The target is a bacterial four helix bundle protein.

Target sequence: MDHKTLTTWTTAMELTRSIYSITQTFPKQEQYGITRQARRAAVYVPSNIAEGCARKSDKELSHFIHIALGSLAELETLILISYDLGYIEQTTPTELKITRLRKLLLGLRK

Starting binder sequence: SRRSRRARERLPPHKRRIREEAIAQGLHPEAVEAAFAVLQMLVDEGLMPELTDYELRDFFRDLRRRSSR

A model of the two together, with the target as the first chain:
Amino acid sequence: MDHKTLTTWTTAMELTRSIYSITQTFPKQEQYGITRQARRAAVYVPSNIAEGCARKSDKELSHFIHIALGSLAELETLILISYDLGYIEQTTPTELKITRLRKLLLGLRK
Amino acid sequence: SRRSRRARERLPPHKRRIREEAIAQGLHPEAVEAAFAVLQMLVDEGLMPELTDYELRDFFRDLRRRSSR
Repeated sequence: MDHKTLTTWTTAMELTRSIYSITQTFPKQEQYGITRQARRAAVYVPSNIAEGCARKSDKELSHFIHIALGSLAELETLILISYDLGYIEQTTPTELKITRLRKLLLGLRK
Repeated sequence: SRRSRRARERLPPHKRRIREEAIAQGLHPEAVEAAFAVLQMLVDEGLMPELTDYELRDFFRDLRRRSSR
């Protein structure tokens, strides 16, 4: 299965772009903290989708989709923390992207 | 020529070595290619600087550990 043609993978790329854009304004003290953790969690979602799609079985696909869901949950938590700390003014645009992507990932896992 | 540039081996030599190292460490080649594609998109759009070799190796090491449970 070619992951590059999947809406799930392209949606994960869009989320990743958004996270890098949002975190550009985070304080410098976070460059190895929240900023780094959020950016890595975001990039790992499309990376694990691609690995799952390249594997031979539905069981392996489901495994890597599960890992991607874990990275997405980590990302969501980091976004909520960033809002609580005052680094971002609103969570709604990012949470909508996360919610859509979670639904798409759950659909692939089936 | 231009067609060979478009068809094959777009990575600089030092990044090709890091790609080969990541695959040798157990990452699927498609996962490695996807990670490079994401990182390149971010660099091209001005959202992050090019990673150093150390940062890139650390990135793939972390990706491997998350993928291996």

All structures and all gains or losses in binding described here are computed predictions, and none has been checked by experiment.

The first variant makes three swaps in the binder: A31L, D58G and D62F. Ala31, in helix 3, rests against the target's Glu51. In helix 4, Asp58 forms salt bridges with target Arg36 and Arg40, while Asp62 pairs with Arg40 and hydrogen-bonds to target Tyr44. The combination is predicted to diminish binding sharply, and no reliable bound arrangement emerges. Removing both acidic partners of the arginines is a plausible cause, although the swaps cannot be judged separately. The starting design remains the incumbent, the best design so far.

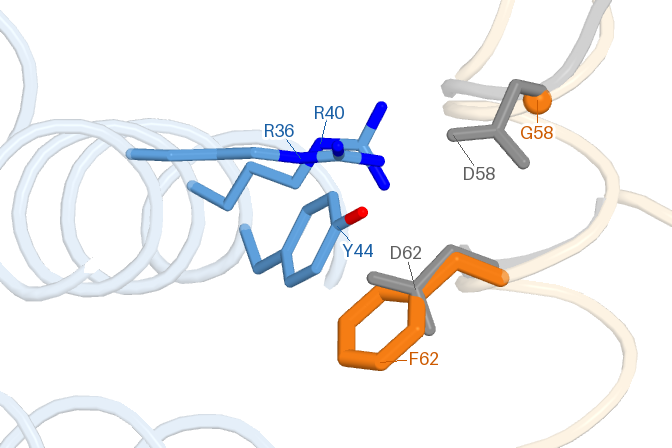
D62F and D58G laid onto the earlier design's pose, with old side chains gray, new ones orange, and target Arg36, Arg40 and Tyr44 blue. These views use one predicted model apiece and draw its polar contacts as dashes; only those that persist from model to model count as bonds in the text.

D44R reverses the charge of binder Asp44, a helix 3 residue with no lasting target contact. Predicted binding is essentially unchanged, and the incumbent stays. The arginine finds no steady partner either, which probably explains why either charge is tolerated.

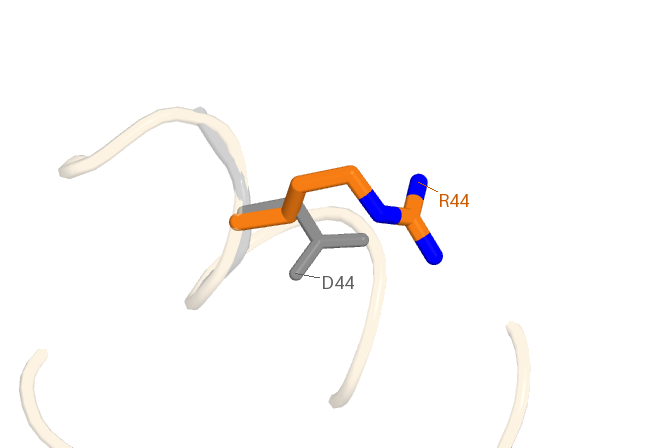
D44R, with no target residue near enough to be drawn.

Binder Met41, also in helix 3, lies against target Met13 and Arg17, and M41R gives it a positive charge. This swap is predicted to diminish binding greatly. The variant cannot be placed on the target with confidence, but a likely difficulty is that the new arginine would repel Arg17 and be a poor neighbor for nonpolar Met13.

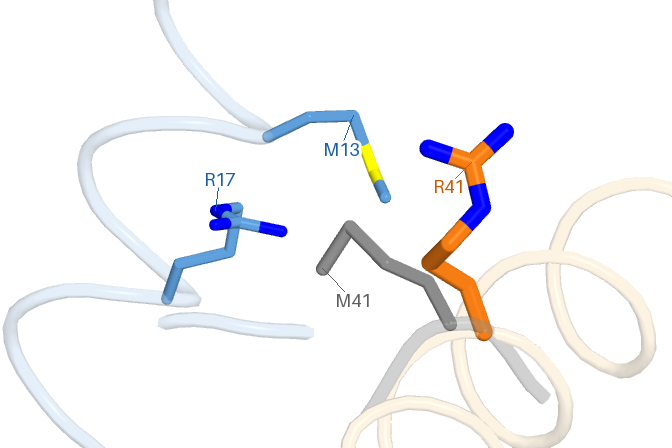
M41R beside target Met13 and Arg17.

F59V shrinks binder Phe59, which packs from helix 4 against target Val43 and Tyr44. Modelled binding holds about level, so the swap is not kept. Valine touches target Arg40 instead, and binder Val38 gains a contact with target Thr16. The aromatic ring appears to be dispensable.

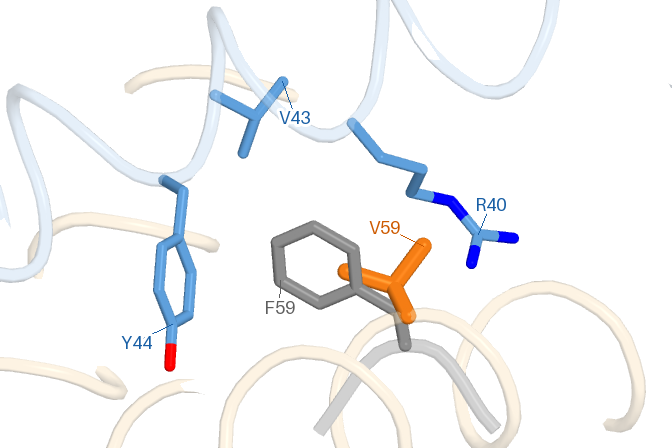
F59V with target Arg40, Val43 and Tyr44.

The next variant combines A31Y, D62L and L63F. In the incumbent, Ala31 touches target Glu51, Asp62 bonds with target Arg40 and Tyr44, and Leu63 sits against target Tyr44 and Ser47. Together the swaps are predicted to diminish binding severely, leaving no dependable model of the complex. Leucine cannot reproduce the aspartate's polar bonds, and the two new rings may crowd the interface. Any of these changes could be responsible.

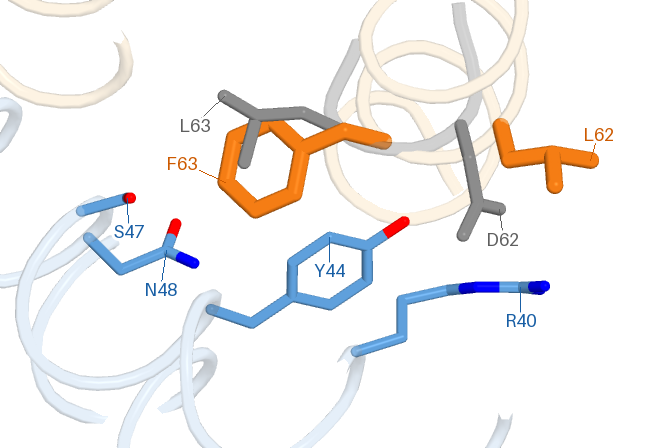
L63F and D62L with target Arg40, Tyr44, Ser47 and Asn48.

H28D alters the binder loop before helix 3, where His28 leans on target Glu51 and Arg55. The swap is predicted to diminish binding, and the variant's position on the target is uncertain. Although aspartate could in principle pair with Arg55, it would also bring a negative charge near Glu51 and give up the ring's packing surface.

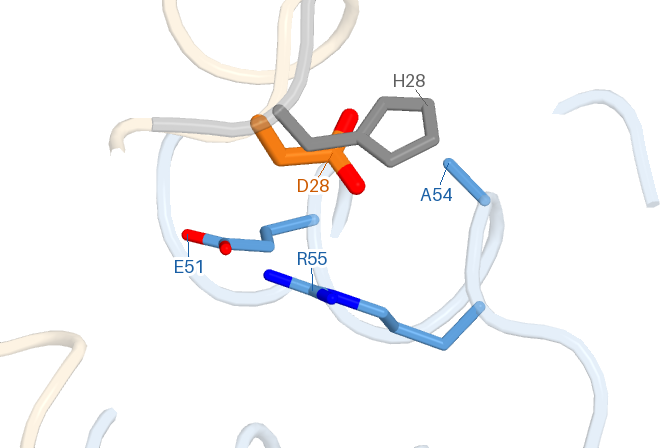
H28D laid onto the earlier design's pose, near target Glu51, Ala54 and Arg55.

E45R, D58S and D62F replace three acidic binder residues. Glu45, in helix 3, forms a salt bridge with target Arg17, while Asp58 and Asp62 between them engage target Arg36, Arg40 and Tyr44. The set is predicted to diminish binding by a wide margin, and it yields no trustworthy pose. The result fits a need for negative charge opposite the target's arginines, without showing which bridge matters most.

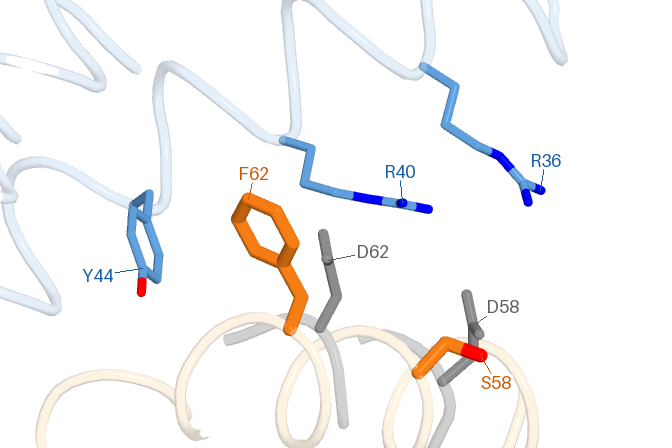
D62F and D58S with target Arg36, Arg40 and Tyr44.

M41E returns to the binder methionine that covers target Met13 and Arg17. The acidic replacement is predicted to diminish binding. Glu41 does form a salt bridge with Arg17, and binder Phe59 picks up target Arg40, but the methionine's packing is gone. Since both charges fare worse here, the position seems to need nonpolar contact. Glutamate is perhaps less harmful than arginine because it complements Arg17.

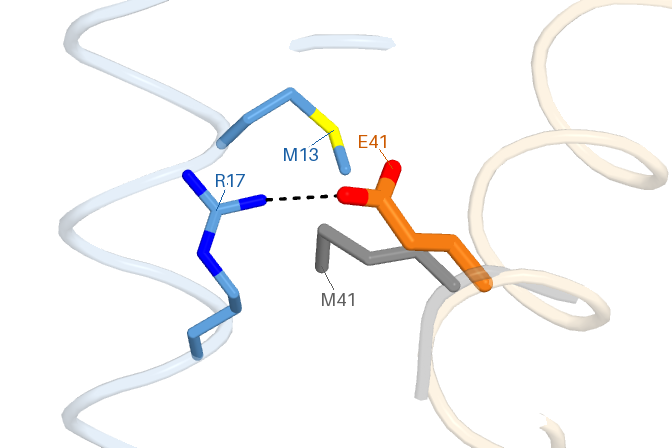
M41E beside target Met13 and Arg17.

Another variant of the starting design carries E30D, A34S and F59L. In binder helix 3, Glu30 touches target Ala54, and Ala34 only grazes target Trp9 and Ala50. Binder Phe59 lies on target Val43 and Tyr44. These swaps are predicted to boost binding greatly, and all three pass into the new incumbent.

Binder Ser34 now packs against target Trp9 and hydrogen-bonds both to it and to the backbone of target Pro46 and Ser47. Binder Asp30 touches target Ala50 as well as Ala54, and Leu59 meets target Arg40 and Tyr44, with a backbone hydrogen bond to the tyrosine. Nearby, binder Ala31 trades target Glu51 for Ser47, and binder Ala37 reaches Trp9. Serine is an attractive explanation, since its hydroxyl adds hydrogen bonds with little bulk, but the gain can be assigned only to the three swaps together.

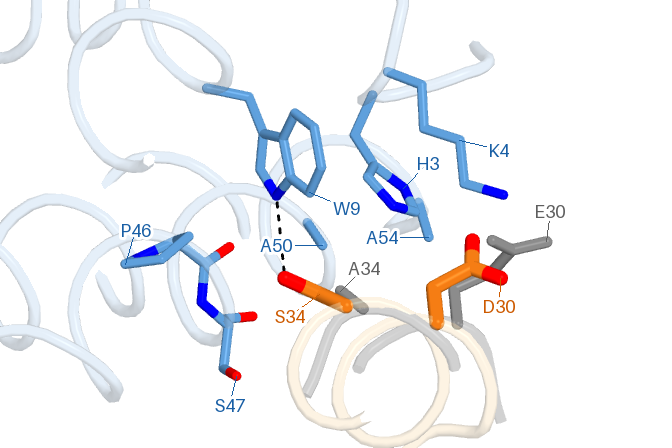
A34S and E30D with target residues including Trp9, Pro46, Ser47, Ala50 and Ala54.

H28N, V38E and D62N are made on this new incumbent. Its His28 contacts target Glu51 and Arg55, its Val38 nestles among target Met13, Thr16 and Pro46, and its Asp62 bonds with target Arg40 and Tyr44. The variant is predicted to diminish binding steeply and has no well-defined pose. Burying glutamate in a largely nonpolar patch may be costly, as may losing the histidine ring or the salt bridge to Arg40.

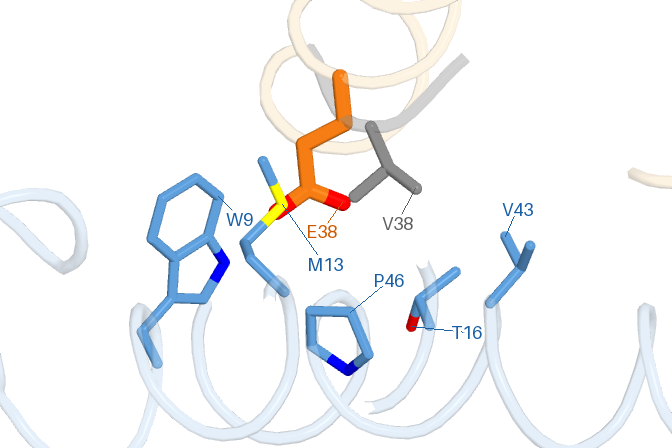
V38E laid onto the earlier design's pose, among target Trp9, Met13, Thr16, Val43 and Pro46.

S34F, L63F and S67Q each enlarge a binder side chain. Ser34 bonds to target Trp9 and the target backbone, Leu63 touches target Tyr44 and Ser47, and Ser67, in helix 4, hydrogen-bonds to target Asn48. The predicted effect is to diminish binding greatly, so the incumbent stands. Phe34 touches only target Ala50, having lost the serine's hydrogen bonds. Phe63 adds contact with Asn48, and Gln67 extends to target Glu51, Phe64 and Ile67. The losses at position 34 may outweigh these additions, though crowding by Phe63 is also possible.

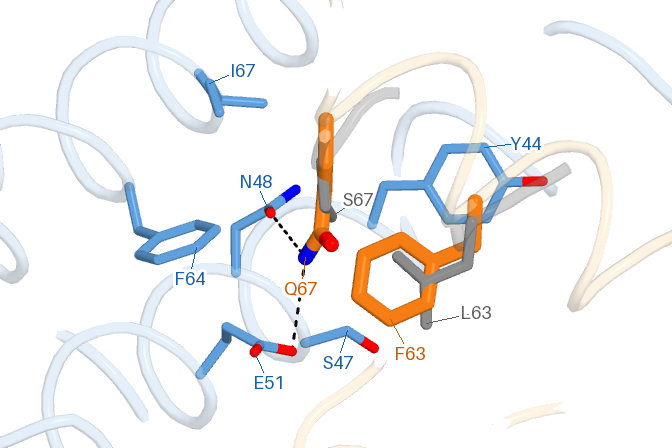
S67Q and L63F with target Tyr44, Ser47, Asn48, Glu51, Phe64 and Ile67.

E45D shortens binder Glu45, which both packs against target Arg17 and pairs with its charge. The swap leaves predicted binding much as it was and is not adopted. Aspartate keeps the salt bridge without the packing, and binder Leu47 gains contact with target Tyr20. Side-chain length seems to matter little while the charge pair survives.

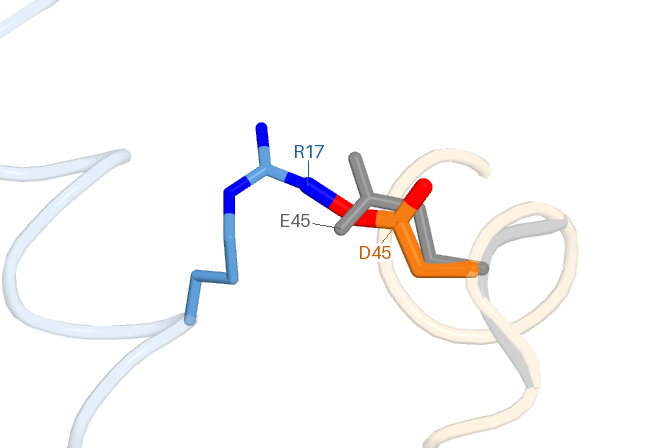
E45D beside target Arg17.

S34M changes only binder Ser34, the hydrogen-bonding partner of target Trp9 and of the backbone at target Pro46 and Ser47. Methionine here is predicted to diminish binding. It touches all three residues and target Ala50 too, but makes none of those hydrogen bonds, and binder Ala31 loses its hold on Ser47. This site appears to prefer a small polar group to a larger greasy one, in keeping with the variant that carries Phe34.

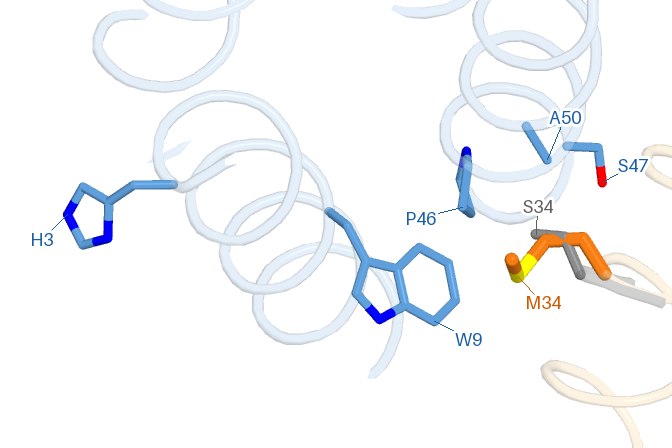
S34M with target His3, Trp9, Pro46, Ser47 and Ala50.

Binder Leu47 lies in the loop between helices 3 and 4, touching target Arg17 and Ser21 while its backbone hydrogen-bonds to target Gln24. The swap L47E is predicted to diminish binding. Glutamate retains the backbone bond and the Ser21 contact and adds a hydrogen bond to Gln24, but it neither packs against Arg17 nor pairs with it. The extra polar bond apparently does not repay the loss of leucine's nonpolar surface.

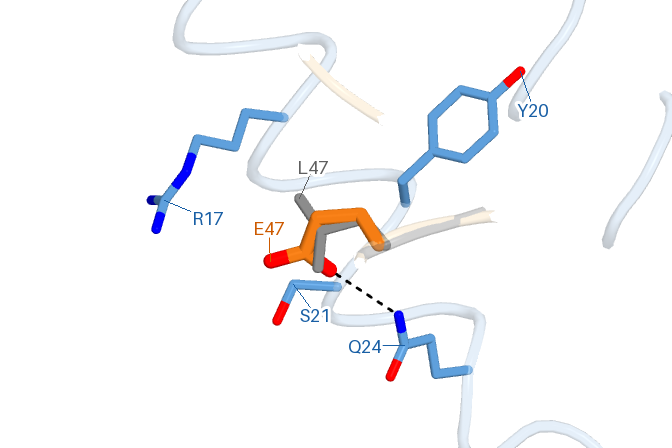
L47E with target Arg17, Tyr20, Ser21 and Gln24.

S67Q is now made alone, lengthening the binder serine that hydrogen-bonds to target Asn48. It is predicted to boost binding, and this variant becomes the incumbent. Glutamine keeps the bond to Asn48, adds one to target Glu51, and lies against target Phe64 and Ile67. Binder His28 gains a backbone hydrogen bond to Glu51, while binder Ala31 shifts from target Ser47 back to Glu51. The longer polar side chain probably helps by reaching partners that serine cannot. The earlier triple containing S67Q therefore seems to suffer from one or both of its phenylalanines.

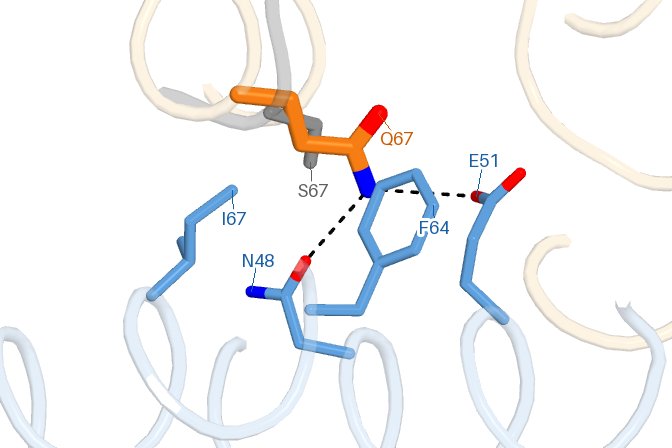
S67Q with target Asn48, Glu51, Phe64 and Ile67.

A35G, E45I and L59E come next. Binder Ala35 brushes target Ser47, Glu45 pairs with target Arg17, and Leu59 holds target Tyr44 through packing and a backbone hydrogen bond. The three are predicted to diminish binding drastically, and no convincing complex is found. Glycine may loosen helix 3, isoleucine cannot form a salt bridge, and glutamate puts a charge where nonpolar residues have served. Their separate shares are unknown.

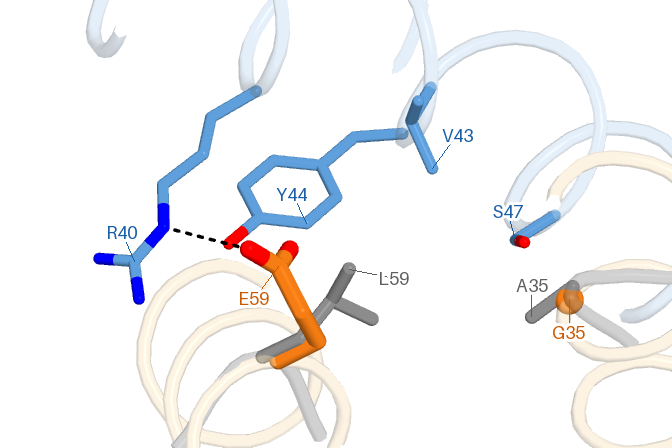
L59E and A35G with target Arg40, Val43, Tyr44 and Ser47.

L47D revisits binder Leu47, which in this incumbent packs against target Arg17, Tyr20 and Ser21 and bonds through its backbone to target Gln24. Aspartate is predicted to diminish binding sharply. Of those contacts, only the backbone bond remains, and farther off, binder His28 loses its hydrogen bond to target Glu51. Taken with L47E, this suggests that the loop needs hydrophobic packing, which the shorter acid is even less able to supply.

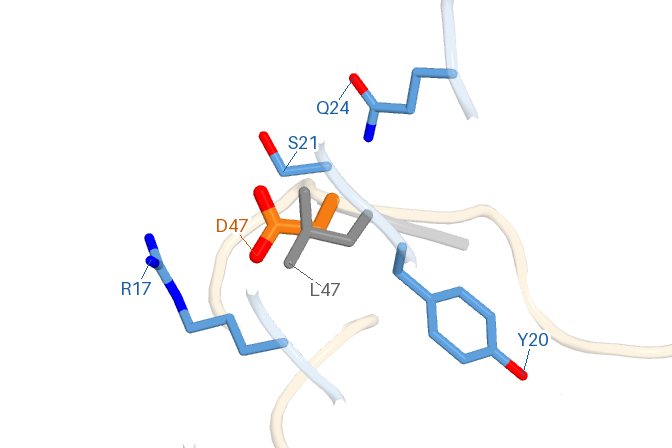
L47D with target Arg17, Tyr20, Ser21 and Gln24.

D30F, L63S and Q67K alter both of the binder's contacting helices. Asp30 touches target Ala54, Leu63 rests on target Tyr44 and Ser47, and Gln67 engages target Asn48, Glu51, Phe64 and Ile67. In combination they are predicted to diminish binding greatly. The pose is too uncertain to supply new contacts, so an oversized ring, lost leucine packing and the missing glutamine amide all remain possible causes.

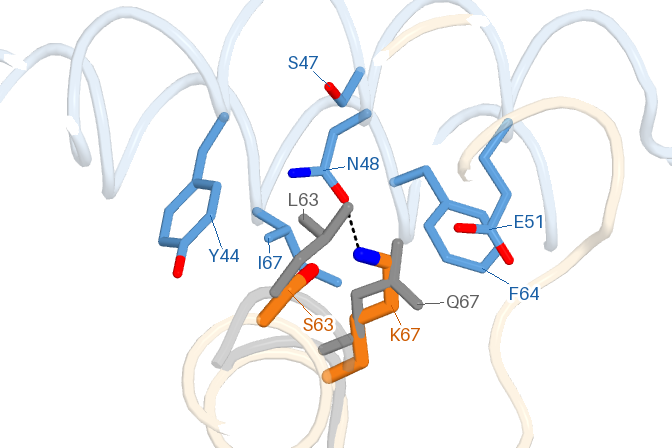
Q67K and L63S with target Tyr44, Ser47, Asn48, Glu51, Phe64 and Ile67.

V38A trims binder Val38, which sits in helix 3 against target Met13, Thr16, Val43 and Pro46. The smaller residue is predicted to boost binding and is kept. Alanine touches only Met13, so its own contacts do not explain the gain. Elsewhere, binder Asp30 regains target Ala50, and binder Ala31 recovers its packing and backbone hydrogen bond with target Ser47, although binder His28 loses its bond to target Glu51 and binder Leu63 leaves Ser47. Less bulk may allow helix 3 to settle more comfortably.

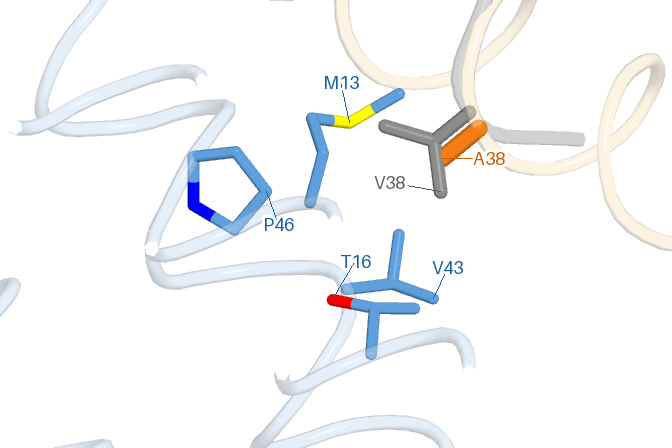
V38A with target Met13, Thr16, Val43 and Pro46.

This incumbent is the best design overall. It carries E30D, A34S, V38A, F59L and S67Q, which together are predicted to boost binding greatly over the start, with a confidently modelled interface.

Final binder sequence: SRRSRRARERLPPHKRRIREEAIAQGLHPDAVESAFAALQMLVDEGLMPELTDYELRDLFRDLRRRQSR

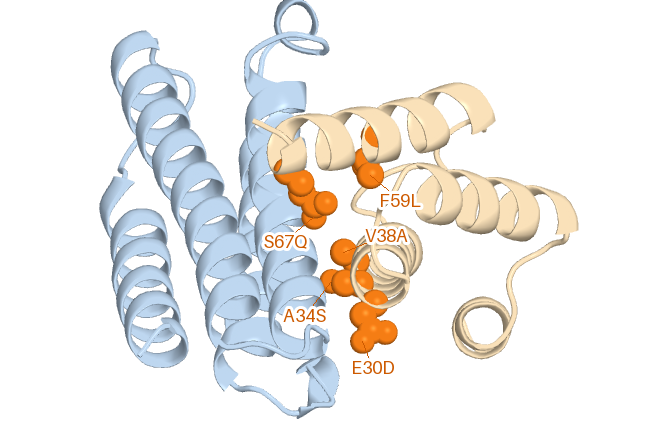
The whole final complex, with the target pale blue, the binder pale orange, and side chains that differ from the start as orange spheres.

For this target, the predictions favor a binder with small side chains where helix 3 meets the bundle: serine at position 34 to hydrogen-bond with target Trp9 and the Pro46 backbone, and alanine at 38 against target Met13. They favor larger nonpolar residues farther along, with binder Met41 over target Met13 and Arg17, and binder Leu47 beside target Ser21. In helix 4, glutamine is preferred to serine at 67, where it spans target Asn48 and Glu51 and touches Phe64 and Ile67. Binder leucines 59 and 63 pack against target Tyr44, though position 59 tolerates nonpolar residues of different sizes.

The favored designs also keep acids opposite the target's arginines, with glutamate or aspartate at binder position 45 for Arg17, and aspartates at 58 and 62 for Arg36 and Arg40. The evidence against removing those acids, or replacing binder Leu63, comes only from combined swaps. Single swaps argue more directly against a bulky residue at binder position 34, either charge at 41, an acid at 47, and aspartate in place of His28.